The starting design was an 83-residue minibinder that laid two helices against a DUF6884 domain-containing protein from Deinococcus.

Target sequence: MTHRSQLEQKGDTVVLVGCVKQKLARAVPAEQLYTSALFRKRARFAQMFGREWLILSALHGVIDPQHTTAPYDMTLKDMKKPERQLWAERVFQQVMPHLPAGSRVILLAGAKYSEFLGPKLQQAGFVIENPLANCCGLGTQQNWLAQAVDQQDW

Starting binder sequence: SKEAIIRILEMLIAETEYYYDAKQQEADELWNELFRLKLSGDNDEKTKARIAYLRTQIAKIYAENRIYWKEIKEFRRMLKELQ

Predicted structure:
């Protein structure tokens, strides 16, 4: 089998994008709610390379990027380990209807969002990719994301 | 008319999102109970059975909500084509 580009694999791909602390002060579609440069670059990546993309929220679990969402003040970093494990179980169950057999999952989220969710998806048999795993910081992550979008591959 | 169809689609999206959100809230209440049971530390068979039941009910809700999700996406697609 010859190598397939990331655009050729889009039809098999769901991208999960972790939220960030910085938010607008009013209800907007969730994709517009989070204001950091990192989130915007993750979202652009997800739109280019995913058949579907979903936002991971500490409060709501899985959010449709187009769904109007009010600002909230909750983060996984303020949760204790059992609460983060339960959050991951909730998100895993929420995401399962979006992941037909053969789905590839790209996880663009911080360590607290990934730590228990990633293993659950892997144990369920999904191919999990975290292309930012080898980036040494937020600036490097942002540059990598921008380059992948500019080149339309990674 | 085109404008009447747009208003109908906007109404359908809002109504379907209302039902989706209501089901999400129902699932959240079940998660709250499941969370309390997990944190209680009780490991008896009654508690395990209740947790398993809650997981089954939650999975049913999310399967139903996937249907609403798809309907909302279809209505949004139709709306985009008219605009």
């Amino acid at each position: 089998m010859t190598h397939r580009s990331q655009l050729e694999q889009k039809g098999d791909t769901v991208v999960l994008v972790g939220c960030v602390k910085q938010k607008l002060a009013r209800a907007v579609p969730a994709e517009q709610l989070y204001t950091s440069a990192l989130f915007r670059k993750r979202a652009r990546f997800a739109q280019m390379f995913g058949r579907e993309w979903l936002i991971l929220s500490a409060l709501h679990g899985v959010i449709d990027p187009q769904h109007t969402t009010a600002p909230y003040d909750m983060t996984l970093k303020d949760m204790k380990k059992p609460e983060r494990q339960l959050w991951a179980e909730r998100v895993f169950q929420q995401v399962m209807p979006h992941l037909p057999a053969g789905s590839r999952v790209i996880l663009l989220a911080g360590a607290k969002y990934s730590e228990f969710l990633g293993p659950k998806l892997q144990q369920a048999g999904f191919v999990i990719e975290n292309p930012l795993a080898n980036c040494c910081g937020l600036g490097t992550q942002q540059n990598w994301l921008a380059q992948a979008v500019d080149q339309q591959d990674w | 008319s085109k404008e009447a169809i747009i208003r109908i689609l906007e109404m359908l999206i809002a109504e379907t999102e209302y039902y989706y959100d209501a089901k999400q809230q129902e699932a959240d209440e079940l998660w709250n109970e499941l969370f309390r049971l997990k944190l209680s530390g009780d490991n008896d068979e009654k508690t395990k059975a209740r947790i398993a039941y809650l997981r089954t009910q939650i999975a049913k809700i999310y399967a139903e909500n996937r249907i609403y999700w798809k309907e909302i996406k279809e209505f949004r697609r139709m709306l985009k084509e008219l605009q």

Every structure described here was computed, and every verdict on binding came from a prediction, not a measurement.

On the binder's first helix, Trp31 and Phe35 rested against a target helix bearing Leu86, Glu89, Arg90 and Gln93, while the binder's Asp28 paired with that arginine. The second helix began its contacts with Arg55 beside target Glu89, continued through Tyr62, Arg66 and Trp69, and ended them with Lys73 and Arg76 at a target loop containing Asp64 and Gln66. Each variant was built on and compared with the template, meaning the best design so far.

The swap W69Y, on the second helix, performed on a par with the template in silico. Tryptophan had hydrogen-bonded to target Glu52 and lain against Leu54, Asp64 and His98. Tyrosine kept the bond and traded Leu54 for packing against Glu52, suggesting that either aromatic hydrogen-bond donor could serve.

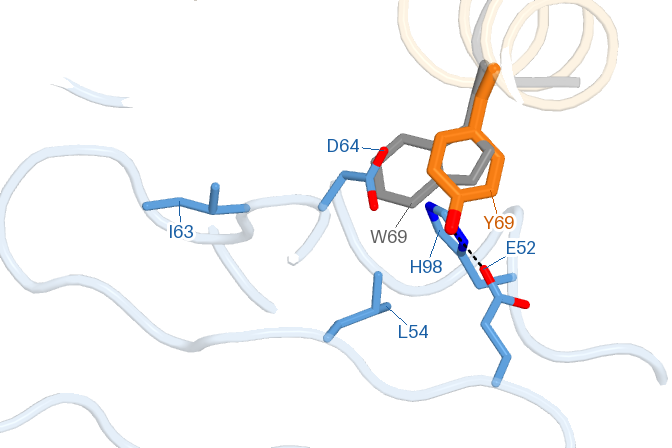
W69Y is shown with the old side chain gray, the new one orange, and target residues including Glu52, Asp64 and His98 blue. The close-ups each come from a single predicted structure, whose polar contacts are dashed; the discussion ignores those that don't recur across predictions.

R55K, earlier on the same helix, also matched the template. Arginine had formed a salt bridge with target Glu89, which the shorter lysine only grazed. That ion pair apparently contributed little, as is common where water competes for charged groups.

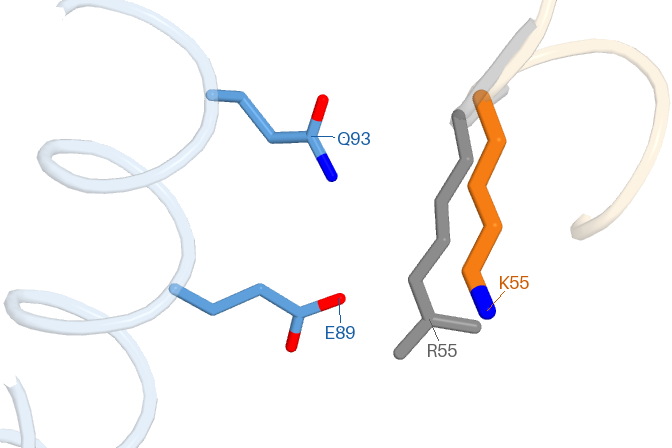
R55K is shown with target Glu89 and Gln93.

A variant combining I58Q and Y62Q on the second helix left predicted binding about the same. Binder position 58 lost its faint contact with target Gln93. Binder Tyr62 had packed against Gln93 and Gln94 and hydrogen-bonded to the latter, whereas glutamine bonded to the Gln93 backbone. Contacts also shifted elsewhere, and new bonds from the first helix to target His60 may have offset the losses.

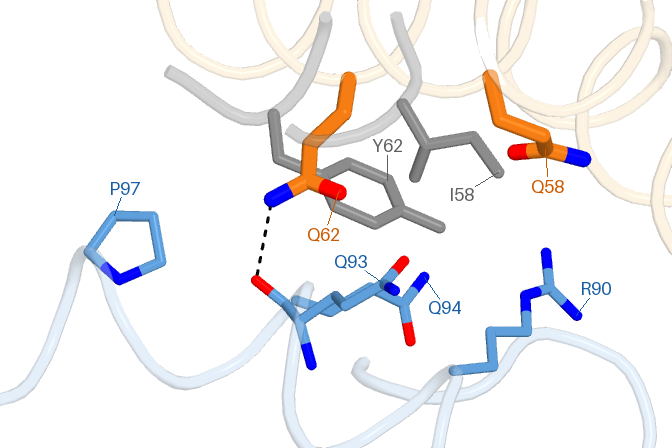
Y62Q and I58Q are shown with target Arg90, Gln93, Gln94 and Pro97.

R55T made no appreciable difference in silico. The short, neutral threonine gave up the salt bridge to target Glu89 and found no lasting contact in its place, strengthening the inference that this bridge was dispensable.

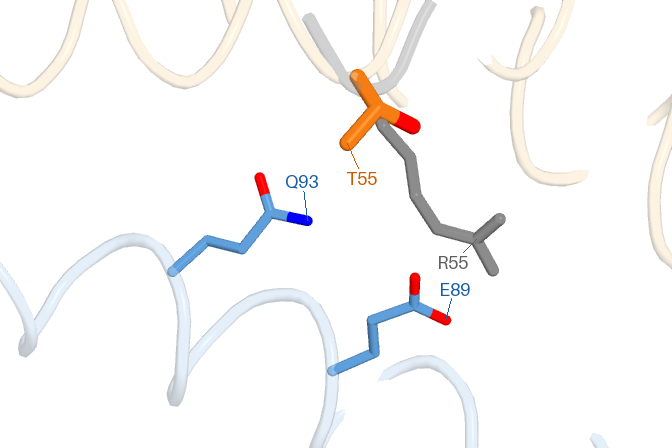
R55T is shown beside target Glu89 and Gln93.

R76T, near the end of the second helix, underperformed in silico. Arginine had paired with Asp64 and leaned on Gln66 in the target loop. Threonine held neither, and binder Tyr62 also lost its bond to target Gln94. The same substitution had been harmless at position 55, so reach and positive charge seemed to matter more beside this loop.

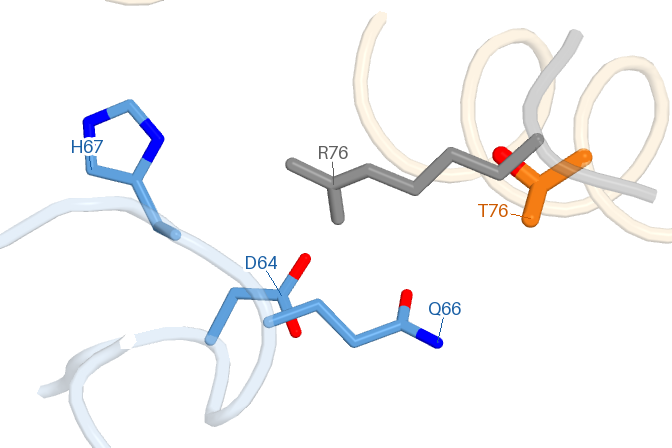
R76T is shown with target Asp64, Gln66 and His67.

On the first helix, F35K came out level with the template. Lysine lay against target Leu86 as phenylalanine had, presumably using the hydrocarbon part of its side chain. The bond from binder Tyr62 to target Gln94 disappeared here too, this time without evident cost.

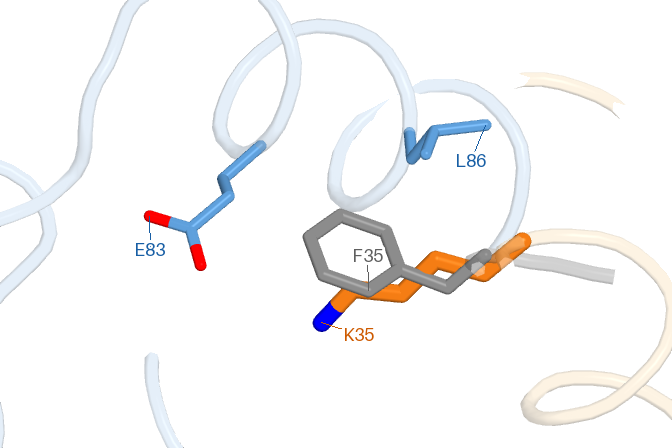
F35K is shown with target Glu83 and Leu86.

The variant carrying F35Y and Y62H underperformed by a wide margin in silico. Binder Tyr35 retained target Leu86 and added a hydrogen bond to Glu83. However, binder His62 kept only the packing against target Gln94, and both it and binder Trp31 lacked the former packing on target Gln93. Uncovering that glutamine may have been costly, although neither swap was tested alone.

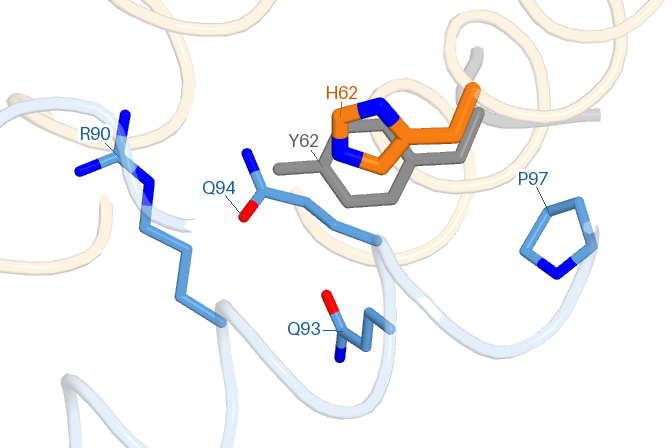
Y62H is shown with target Arg90, Gln93, Gln94 and Pro97.

Y62N together with K73M likewise fell far below the template in predicted binding. Asparagine replaced the ring's contacts with a bond to the target Gln93 backbone. Methionine, being uncharged, surrendered lysine's salt bridge to target Asp64 and its hydrogen bond to Gln66, and merely brushed Glu52. Glutamine at position 62 had made the same backbone bond in a tolerated variant, which cast some suspicion on the lost lysine without isolating it.

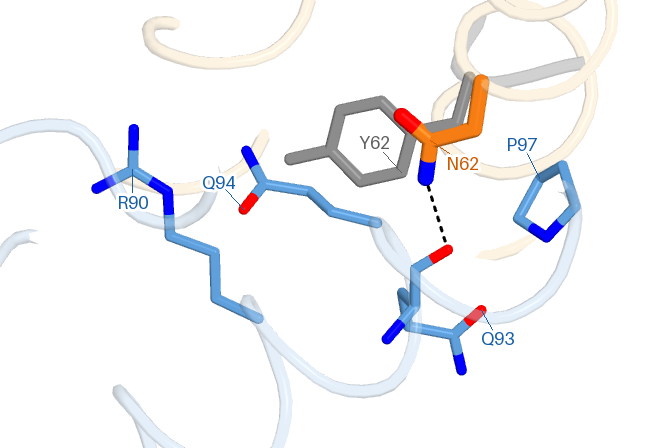
Y62N is shown near target Arg90, Gln93, Gln94 and Pro97.

R66F, midway along the second helix, outperformed the template in silico. Arginine had formed a salt bridge with target Glu52 and a hydrogen bond with His98, but it also sat near the target's positively charged Arg51. Phenylalanine preserved the packing against target Pro97 and His98 without those polar interactions, and binder Tyr62 lost its bond to target Gln94. A neutral ring plausibly suited the proline and histidine rings while relieving charge repulsion. This variant became the template.

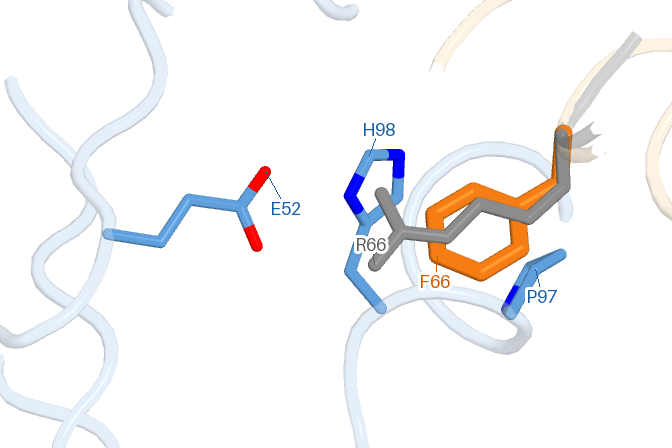
R66F is shown with target Glu52, Pro97 and His98.

Y62I performed much like the new template. Isoleucine packed against target Gln93 and Gln94 just as tyrosine had, so an aromatic ring appeared unnecessary there. Farther along, binder Trp69 exchanged its bond to target Glu52 for contact with Val62 and Ile63 of the target.

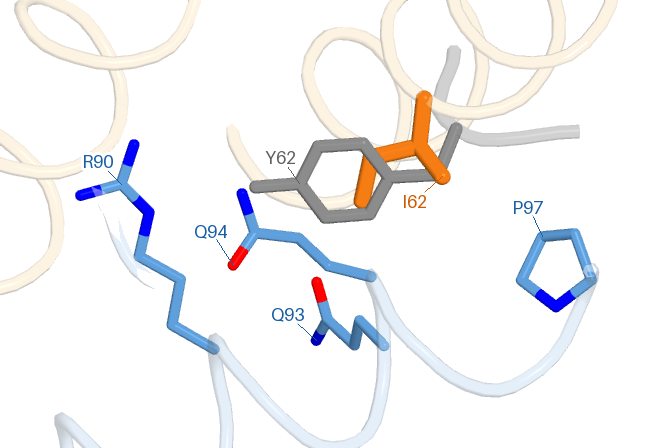
Y62I is shown with target Arg90, Gln93, Gln94 and Pro97.

The first-helix swap Q24W outperformed in silico and was carried forward with R66F. Glutamine had scarcely reached target Gln94, whereas tryptophan packed against both that helical residue and Val62 in a target loop. The broad ring probably covered surface that had gone unused. The gain came despite the loss of contacts from binder Glu17 to target His67 and from binder Asp28 to target Arg90, and of binder Trp69's bond to target Glu52.

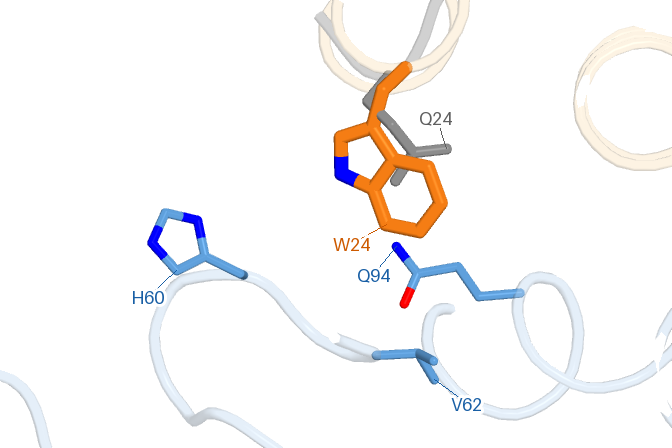
Q24W is shown with target His60, Val62 and Gln94.

With W31S, two turns along the same helix, the design underperformed in silico. Tryptophan had spread across target Glu89, Arg90 and Gln93, while serine only skimmed Arg90. Binder Asp28 regained its salt bridge, but this and other adjustments apparently could not replace a large ring lying over the hydrocarbon portions of those polar residues.

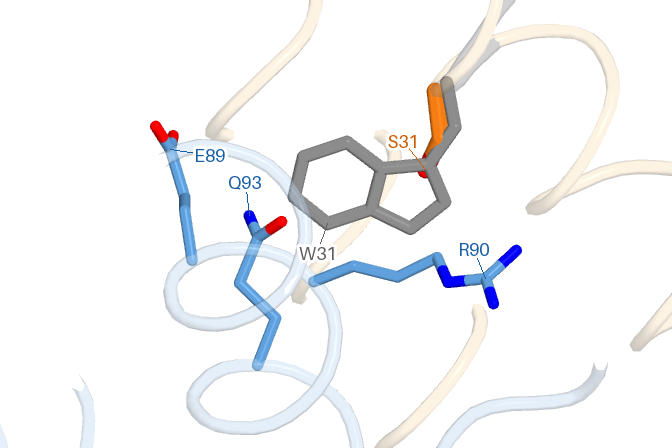
W31S is shown with target Glu89, Arg90 and Gln93.

The pair E17L and Y62A, one on each helix, underperformed severely in silico. In the template, Glu17 had been in marginal contact with target His67, while Tyr62 had covered target Gln93 and Gln94. The variant could not be placed reliably on the target, so its contacts offered no explanation. Truncating the tyrosine was the likelier cause, but the two swaps were not separated.

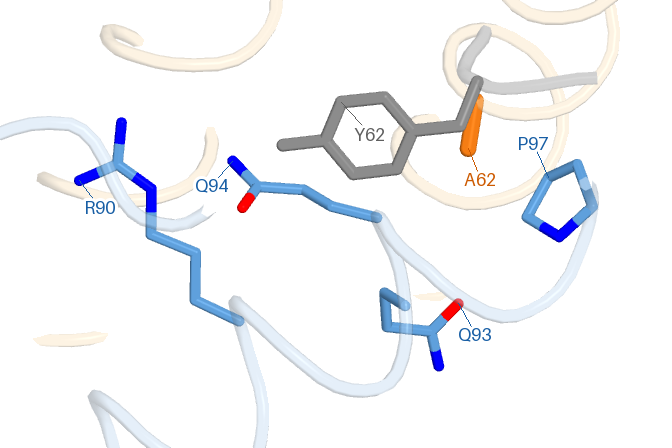
Y62A is shown with target Arg90, Gln93, Gln94 and Pro97.

L39V, late in the first helix, left the prediction essentially unchanged. Leucine had touched target Leu86, which the shorter valine and neighbouring binder Lys38 no longer engaged. Binder Trp31 picked up Leu86, and binder Glu17 and Asp28 recovered their earlier contacts, perhaps compensating.

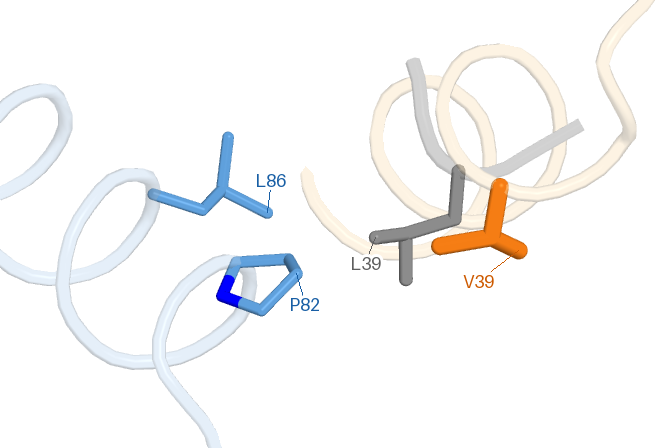
L39V is shown with target Pro82 and Leu86.

R55N also tied with the template in silico. Asparagine exchanged the salt bridge to target Glu89 for a hydrogen bond to Gln93, and binder Lys38 took over the pairing with Glu89. Position 55 again accepted quite different chemistry.

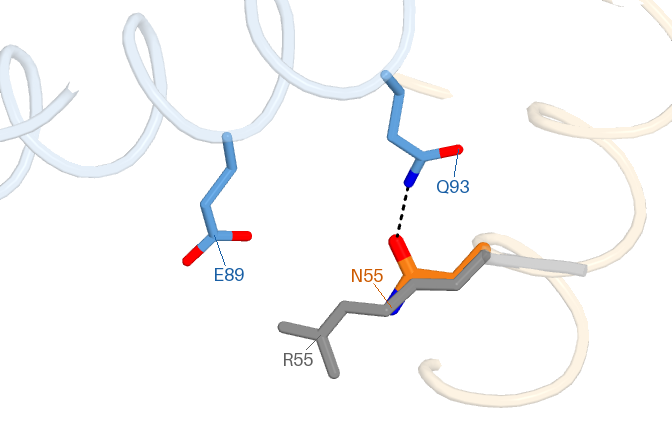
R55N is shown with target Glu89 and Gln93.

Combining F35W on the first helix with A59L on the second gave a variant that underperformed in silico. Tryptophan contacted target Leu86 and Arg90, as phenylalanine did in this template, and leucine packed against target Gln93, which alanine had hardly reached. The contacts did not explain the decline, though crowding by the larger side chains was possible.

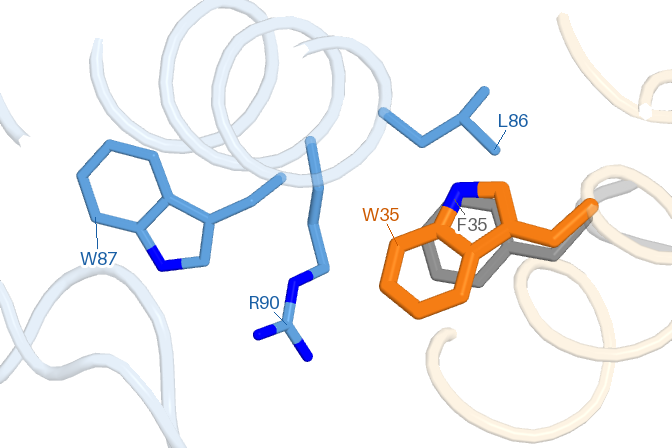
F35W is shown with target Leu86, Trp87 and Arg90.

The variant with I58S and W69Y, both on the second helix, outperformed the template in silico, and both swaps were kept. Where isoleucine had only grazed target Gln93, serine hydrogen-bonded to it, as did binder Trp31 and the backbone of binder Arg55. Tyrosine preserved the packing against target Glu52, Asp64 and His98 but bonded to Glu52 instead of Asp64. W69Y alone had been neutral, hinting that the bonds around Gln93 mattered. That test used an earlier template, however, so the gain could be assigned only to the pair.

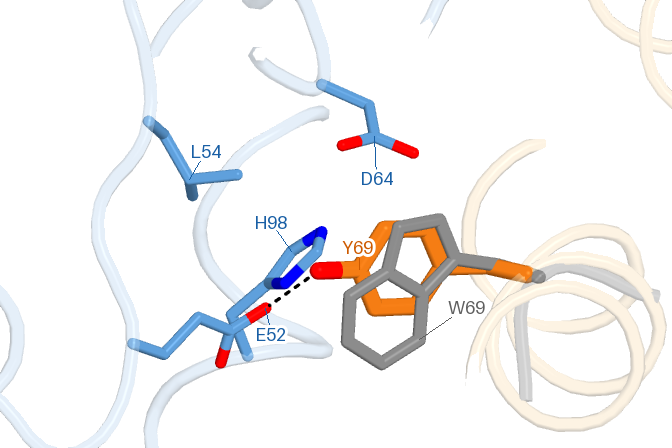
W69Y is shown with target Glu52, Leu54, Asp64 and His98.

The best design therefore carried Q24W, I58S, R66F and W69Y. It far outperformed the starting design in silico, and its interface was predicted with confidence.

Final binder sequence: SKEAIIRILEMLIAETEYYYDAKWQEADELWNELFRLKLSGDNDEKTKARIAYLRTQSAKIYAENFIYYKEIKEFRRMLKELQ

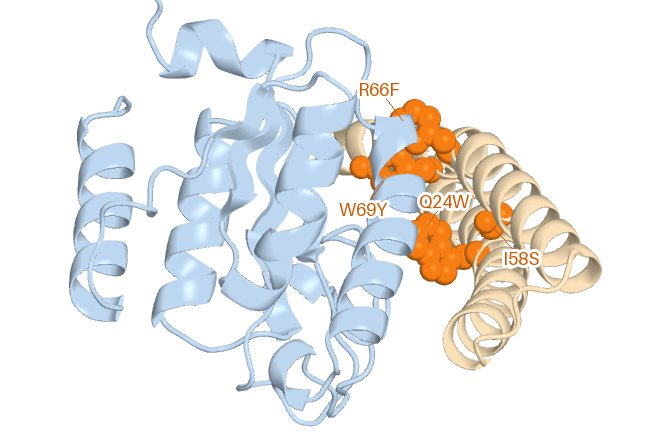
The final complex is shown with the target pale blue, the binder pale orange, and the side chains that differ from the start as orange spheres.

Taken together, the predictions favored large aromatic side chains at binder positions 24, 31 and 66: tryptophan across target Val62 and Gln94, tryptophan along the target helix from Leu86 to Gln93, and phenylalanine in place of arginine against target Pro97 and His98. Position 62 accepted tyrosine or isoleucine over target Gln93 and Gln94. Position 69 suited an aromatic hydrogen-bond donor near target Glu52, and did best as tyrosine accompanied by a small, polar serine at 58. Long, positive side chains were favored beside target Asp64 and Gln66, at position 76 and, less certainly, at 73.

Positions 39 and 55 tolerated the swaps tried, and position 35 accepted lysine. The predictions disfavored shrinking binder Trp31 or Arg76, enlarging positions 35 and 59 together, and the paired swaps that put histidine, asparagine or alanine at position 62.